How does a small helical protein grip a mostly helical surface where nonpolar side chains lie among amides and charges? It has to shield the nonpolar groups from water without leaving the polar ones short of partners. The target here is an Asp23/Gls24 family envelope stress response protein from Eubacteriales, or possibly one domain of it.

Target sequence: MSFANNNGIVQISDDVLVAIVQTATMEIDGVYSINSNLASEIIGRFGKKTAFKGINIFNEENKLIININLSIKQNYKILEVCENVQNKVKTAIENMTGLDIDKININVVSIELDKNKNLDKKED

Starting binder, a 93-residue minibinder: SLSEETKQEARSLINDYLAEARRVLEEGGASPEEIRERMEVFRENLELAYRVMKRLYELTGDEDYSMKIFRILLQNAFQRFVRKFEEAQRANQ

Modelled complex:
């Protein structure tokens, strides 16, 4: 259900949100992987922070800020891939939970060679 | 991995929602082309929800929980589907 400016009566758990983000992100052509930073960091921040294998979710007043660390395949347009991830993740969360997404920030941490040595045959 | 019983139940639920969505569009007077277009988008959303359920099981190891969440995700997707259709009909009046 979309709204609850109400005291957290209906909250979507962070593992559900992570599952949505991971699934939507990995389905975008050009995404190589979501990188784990291996750290769960608690810093005197204003909102809740959840860290799962390269995904951080801050939830303040039903506004979600999602940070995603990506590796992108070689020979893809980086900004295009990132925008596609942002759009897919936003749409998926809104359709499935009704929560409003404030920001989706993407950090491209590396460009990876495709495991297939025939990379030049990929068109887009 | 998810049991075959859960996968079958989830697929059956998806088919039920697809049938209900088609009925809503037909009763609402949507053209055959609009039905095809809206149903395709809705099916894609339900299939994504199914893959999210599988991922949630991978994260939690809890099959009953994963199926419970899946039911909620389908309900939300359906409610949004109906609302978008009703809003589009009002905009065309």
């Amino acid at each position: 259900m979309s709204f609850a400016n109400n005291n957290g009566i209906v909250q979507i758990s962070d593992d559900v949100l992570v599952a949505i983000v991971q699934t939507a992100t990995m389905e975008i052509d050009g995404v190589y992987s979501i990188n784990s930073n291996l750290a769960s960091e608690i810093i005197g921040r204003f909102g809740k922070k959840t860290a799962f294998k390269g995904i951080n979710i801050f939830n303040e007043e039903n506004k979600l800020i999602i940070n995603i660390n990506l590796s992108i395949k070689q020979n893809y347009k980086i900004l295009e891939v990132c925008e596609n991830v942002q759009n897919k993740v936003k749409t998926a969360i809104e359709n499935m939970t009704g929560l409003d997404i404030d920001k989706i920030n993407i950090n491209v941490v590396s460009i990876e060679l495709d495991k297939n040595k025939n990379l030049d045959k990929k068109e887009d | 991995s998810l049991s075959e019983e859960t996968k079958q139940e989830a697929r059956s639920l998806i088919n039920d929602y697809l049938a209900e969505a088609r009925r809503v569009l037909e009763e609402g007077g949507a053209s055959p082309e609009e039905i095809r277009e809206r149903m395709e988008v809705f099916r894609e959303n339900l299939e994504l929800a199914y893959r999210v359920m599988k991922r949630l099981y991978e994260l939690t190891g809890d099959e009953d929980y994963s199926m419970k969440i899946f039911r909620i995700l389908l309900q939300n997707a359906f409610q949004r589907f109906v609302r978008k259709f009703e809003e589009a009909q009002r905009a065309n009046q």

Every structure and outcome described here is a model's prediction, and none is a measurement. Each step makes one edit to the template, meaning the best design so far.

## Step 1: position 56

What does L56->P do in the binder's second helix? Computed binding goes down sharply. L56 lies against the target's D15, V16 and A19, whereas the proline variant has no reliable docked structure. Proline lacks a backbone NH, so it probably distorts the helix as well as removing leucine's contact surface.

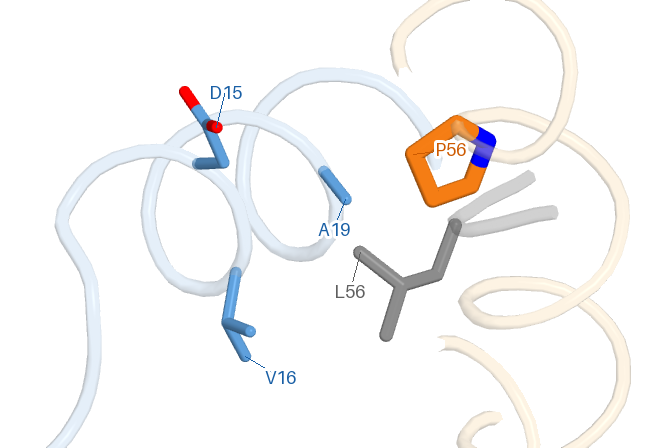
The L56->P edit beside target D15, V16 and A19, with the old side chain gray, the new one orange and target residues blue. Dashes in these pictures mark polar contacts in a single prediction; the discussion ignores those that don't recur across predictions.

## Step 2: position 21

How does A21->G fare in the first helix? The score is essentially unchanged, and the template stays. Neither residue makes steady contact with the target, which may explain why the methyl group is dispensable.

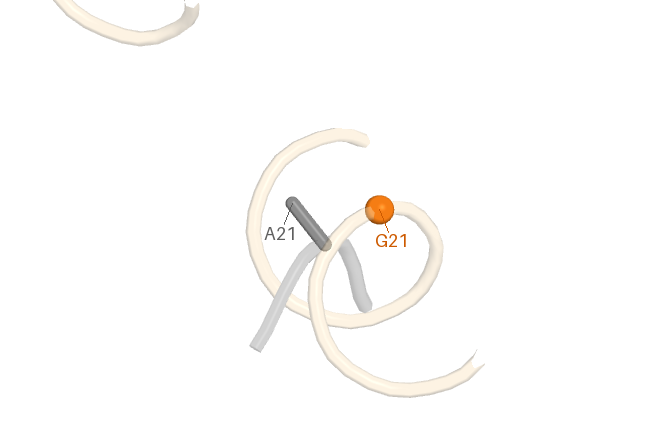
The A21->G edit, with no target residue near enough to draw.

## Step 3: position 55

What follows from R55->Q in the second helix? The edit is computed to be unfavorable. R55 rests on target A19 and hydrogen-bonds to target Q22; with glutamine, the binder's placement becomes uncertain. Glutamine can also form hydrogen bonds, but it is shorter and may be unable to serve both partners.

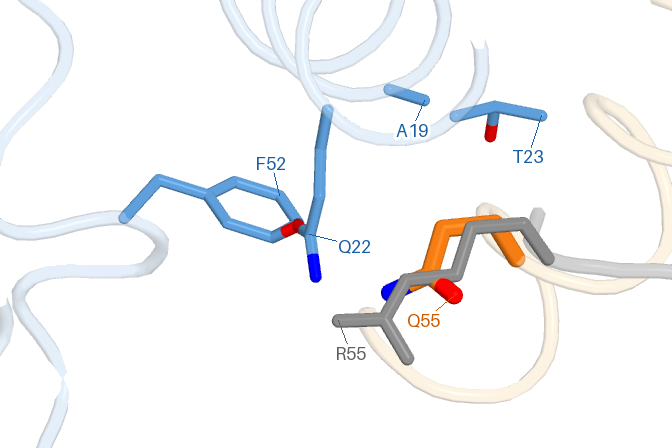
The R55->Q edit with target A19, Q22, T23 and F52.

## Step 4: position 48

How does L48->I, a swap of isomers in the second helix, compare? It is far inferior by the score. L48 contacts target T23 and M96, and the isoleucine variant cannot be placed with confidence. Isoleucine branches closer to the backbone, which likely alters the fit and suits the helix less well.

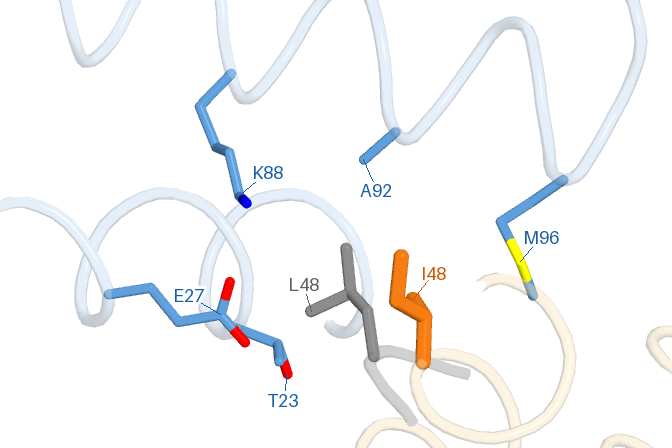
The L48->I edit with target T23, E27, K88, A92 and M96.

## Step 5: position 79

What is the effect of Q79->K in the third helix? Computed binding goes up sharply, and this variant becomes the template. Neither side chain touches the target steadily. Elsewhere, binder R51 now nestles against its salt-bridge partner, target E27. The added positive charge might suit an acidic target, but the contacts do not explain so large a gain.

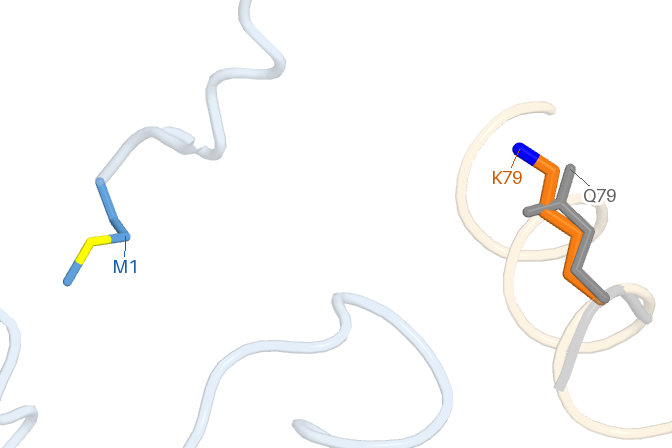
The Q79->K edit with target M1.

## Step 6: position 48

What happens with L48->V? It is computed to be strongly unfavorable. The template's L48 leans on target M96, while the valine variant yields no dependable complex. Valine shares isoleucine's early branch and is smaller, suggesting that nonpolar character alone is not enough here.

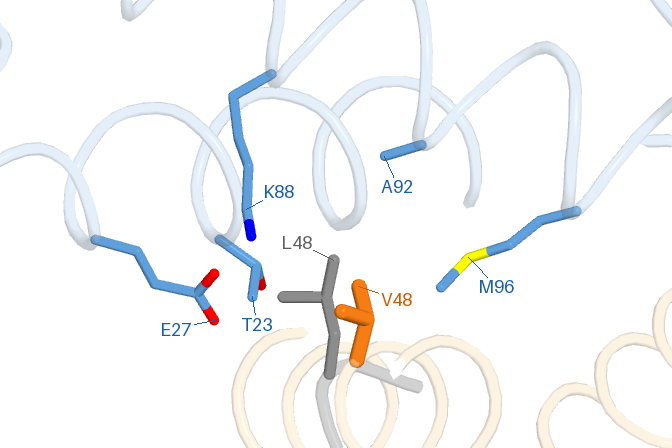
The L48->V edit with target T23, E27, K88, A92 and M96.

## Step 7: position 80

Does R80->L in the third helix make a difference? Computed binding holds about level, so arginine stays. R80 touches and hydrogen-bonds to target N95. Leucine gives up the bond but contacts target N95 and G98, while binder N76 loses its packing against target M96. These gains and losses may roughly cancel.

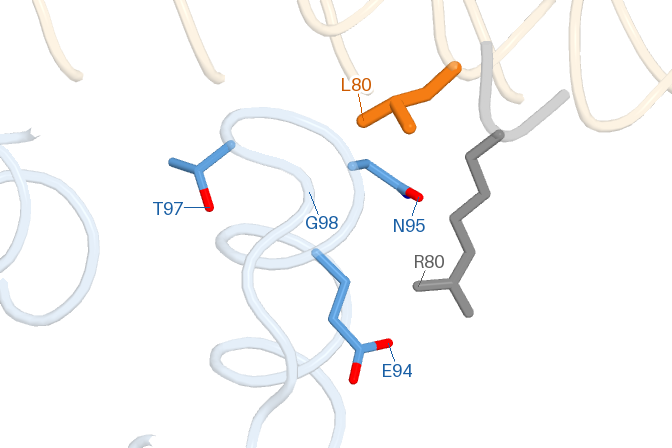
The R80->L edit with target E94, N95, T97 and G98.

## Step 8: position 69

Where does I69->V, in the third helix, leave the design? It is superior by the score and joins K79 in the template. Both side chains meet target V16, and binder R80 now forms a salt bridge with target E94. The smaller residue may let the helix settle differently, though that link is an inference.

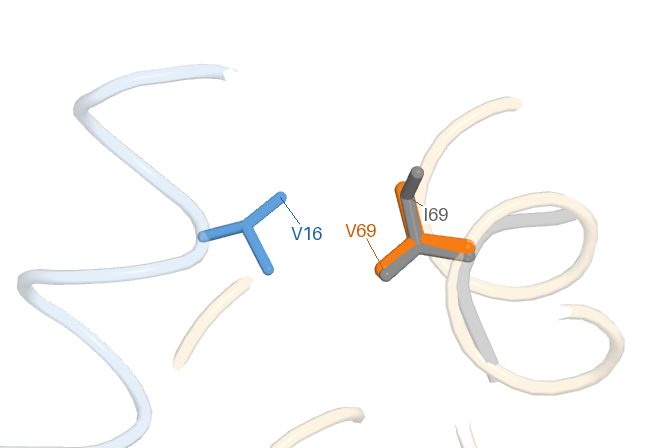
The I69->V edit with target V16.

## Step 9: position 51

What comes of R51->V in the second helix? Computed binding drops steeply. R51 forms a salt bridge with target E27, and the valine variant has no well-defined position on the target. A short, neutral side chain cannot pair with that carboxylate, which probably accounts for much of the loss.

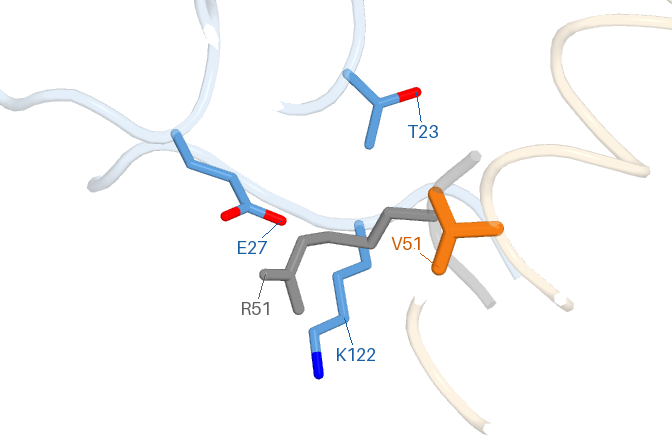
The R51->V edit with target T23, E27 and K122.

## Step 10: position 48

How does the binder respond to L48->P? The variant is far inferior by the score. Leucine's contact with target M96 gives way to an uncertain docking. Proline, like isoleucine and valine, differs from leucine in shape and is less suited to a helix, so both packing and backbone geometry may matter.

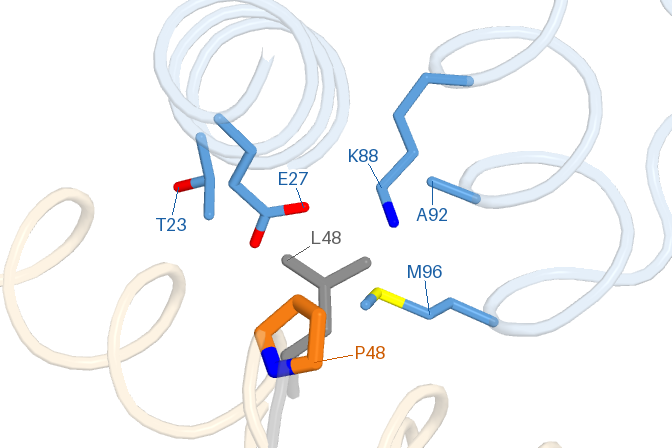
The L48->P edit with target T23, E27, K88, A92 and M96.

## Step 11: position 52

What does V52->Q bring to the second helix? This edit is computed to be highly unfavorable. V52 sits among target A19, I20, T23 and M96, and no trustworthy arrangement emerges with glutamine. A longer side chain ending in an amide likely fits poorly in this compact, largely nonpolar patch.

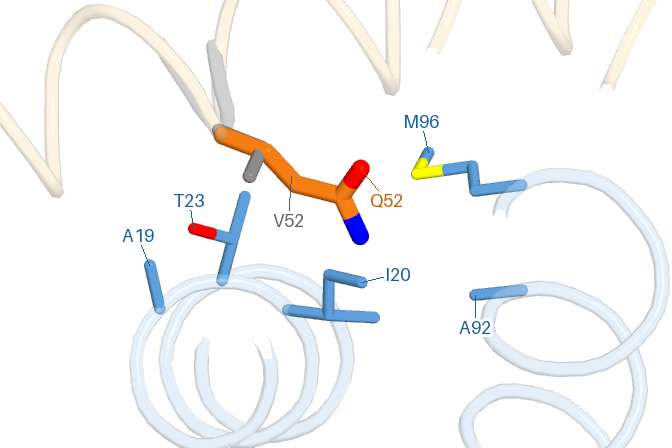
The V52->Q variant laid onto the template's pose, with target A19, I20, T23, A92 and M96.

## Step 12: position 65

How does Y65->W play out in the third helix? Computed binding goes down a long way. Y65 hydrogen-bonds to target S13 and D15 and lies against D15; tryptophan contacts target V16 instead. Binder L56 also loses target D15, and binder L59 loses target A19. The bulkier ring, lacking tyrosine's hydroxyl, seems to forfeit the bonds and unsettle its neighbors.

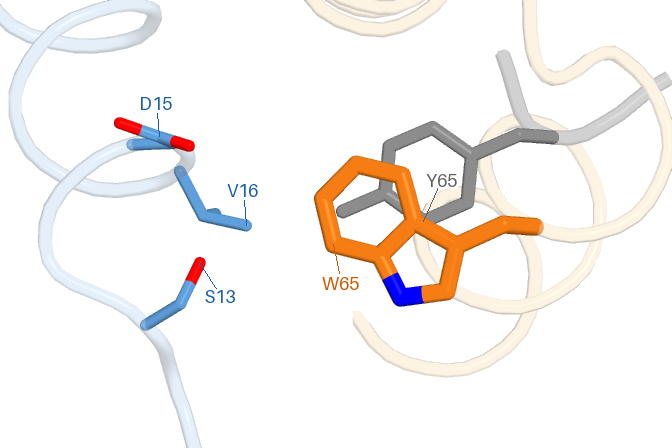
The Y65->W edit with target S13, D15 and V16.

## Step 13: position 76

What results from N76->A in the third helix? By the score, the design is much inferior. N76 touches target M96 and hydrogen-bonds to its backbone, while the alanine variant's docking is unreliable. Alanine suits helices, but its methyl cannot make that bond, which points to the amide as an anchor.

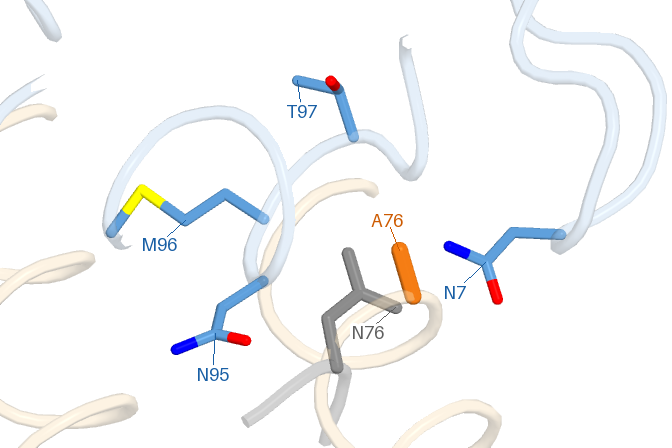
The N76->A edit with target N7, N95, M96 and T97.

## Step 14: position 60

What about T60->V in the second helix? It is computed to be favorable and is carried forward with K79 and V69. T60 only grazes target D15, whereas valine makes firmer contact. Replacing a hydroxyl with a methyl preserves the shape and may improve packing against the aspartate's carbon atoms.

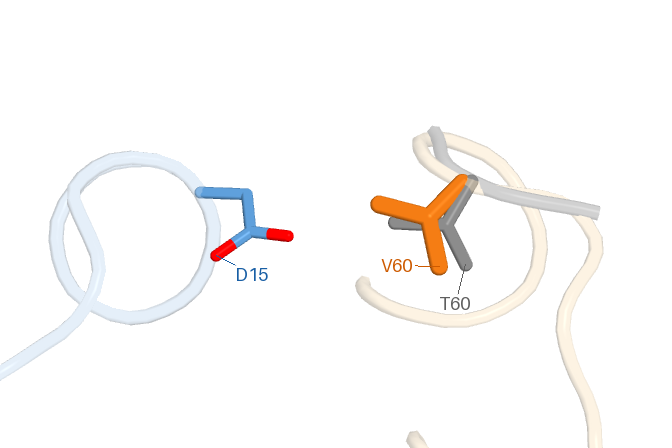
The T60->V edit with target D15.

## Step 15: position 52

How does V52->A measure up? Computed binding falls heavily. Valine touches target A19, I20, T23 and M96, but alanine keeps only I20. Although binder L48 gains contact with target T23, binder L56 loses target A19 and the salt bridge from binder R80 to target E94 disappears. Alanine probably underfills the patch and lets the interface shift.

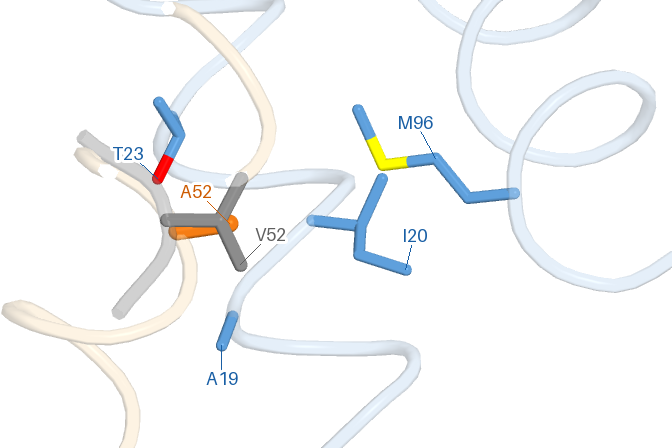
The V52->A edit with target A19, I20, T23 and M96.

## Step 16: position 52

And what of V52->W? It ranks far inferior by the score. In place of valine's fit among target A19, I20, T23 and M96, there is no convincing bound structure. The indole is probably too large. Together with glutamine and alanine, it suggests a site selective for size and perhaps polarity.

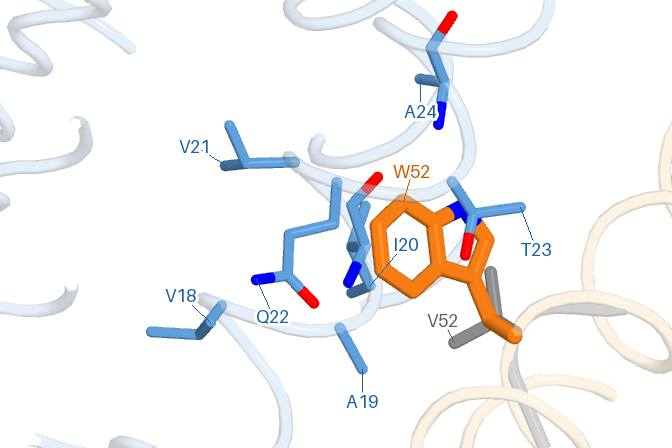
The V52->W variant laid onto the template's pose, with the target stretch from V18 to A24, including A19, I20 and T23.

## Step 17: position 77

What does A77->L change in the third helix? Computed binding scarcely moves, and the template is kept. A77 shares a backbone hydrogen bond with target N95, while leucine rests against target N95 and M96. Binder A49 loses target M96, however, and binder R80 loses its packing and salt bridge with target E94. The new contacts may simply offset the old.

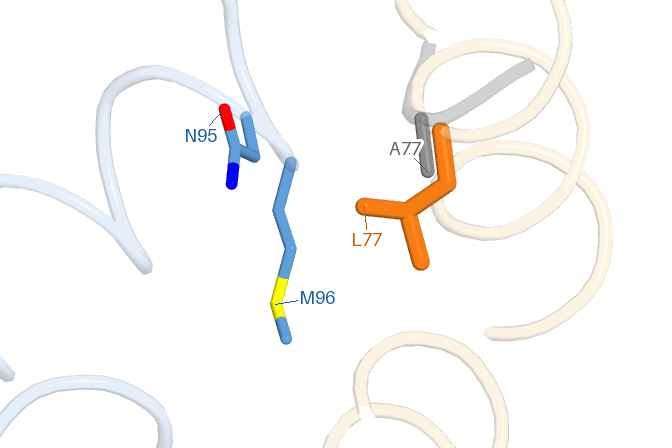
The A77->L edit with target N95 and M96.

## What this target wants

The best design overall carries Q79->K, I69->V and T60->V. It is far superior to the start by the score, and its predicted interface is confident.

Final binder: SLSEETKQEARSLINDYLAEARRVLEEGGASPEEIRERMEVFRENLELAYRVMKRLYELVGDEDYSMKVFRILLQNAFKRFVRKFEEAQRANQ

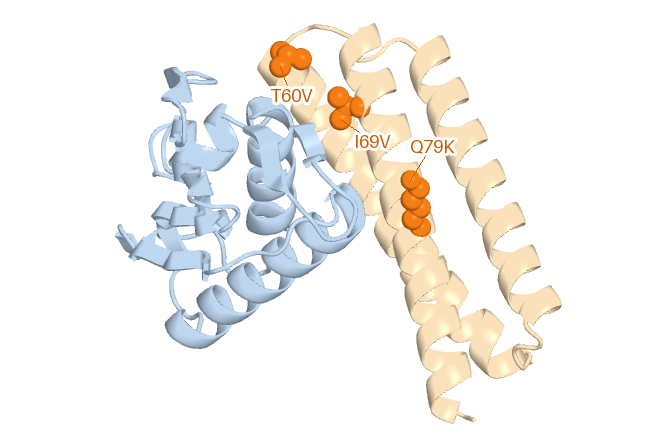
The whole final complex, with the target pale blue, the binder pale orange and side chains that differ from the start as orange spheres.

The predictions favor a closely fitted nonpolar center, supplied by the binder's second and third helices. They call for valine at binder position 52, among target A19, I20, T23 and M96, flanked by leucine at 48 against target M96 and leucine at 56 against target D15, V16 and A19. Valine is also preferred over isoleucine at 69, beside target V16, and over threonine at 60, beside target D15.

Around that center, they favor polar groups with the right reach: binder R51 to target E27, binder R55 to target Q22, binder Y65 to target S13 and D15, and binder N76 to the backbone of target M96. Lysine is favored at binder position 79 without a clear contact to explain it. Positions 21, 77 and 80 each tolerate the one alternative tried.

The predictions argue against proline in the contacting second helix, early branching at 48, a smaller, bulkier or polar residue at 52, tryptophan at 65, and shortening the polar side chains at 51, 55 and 76.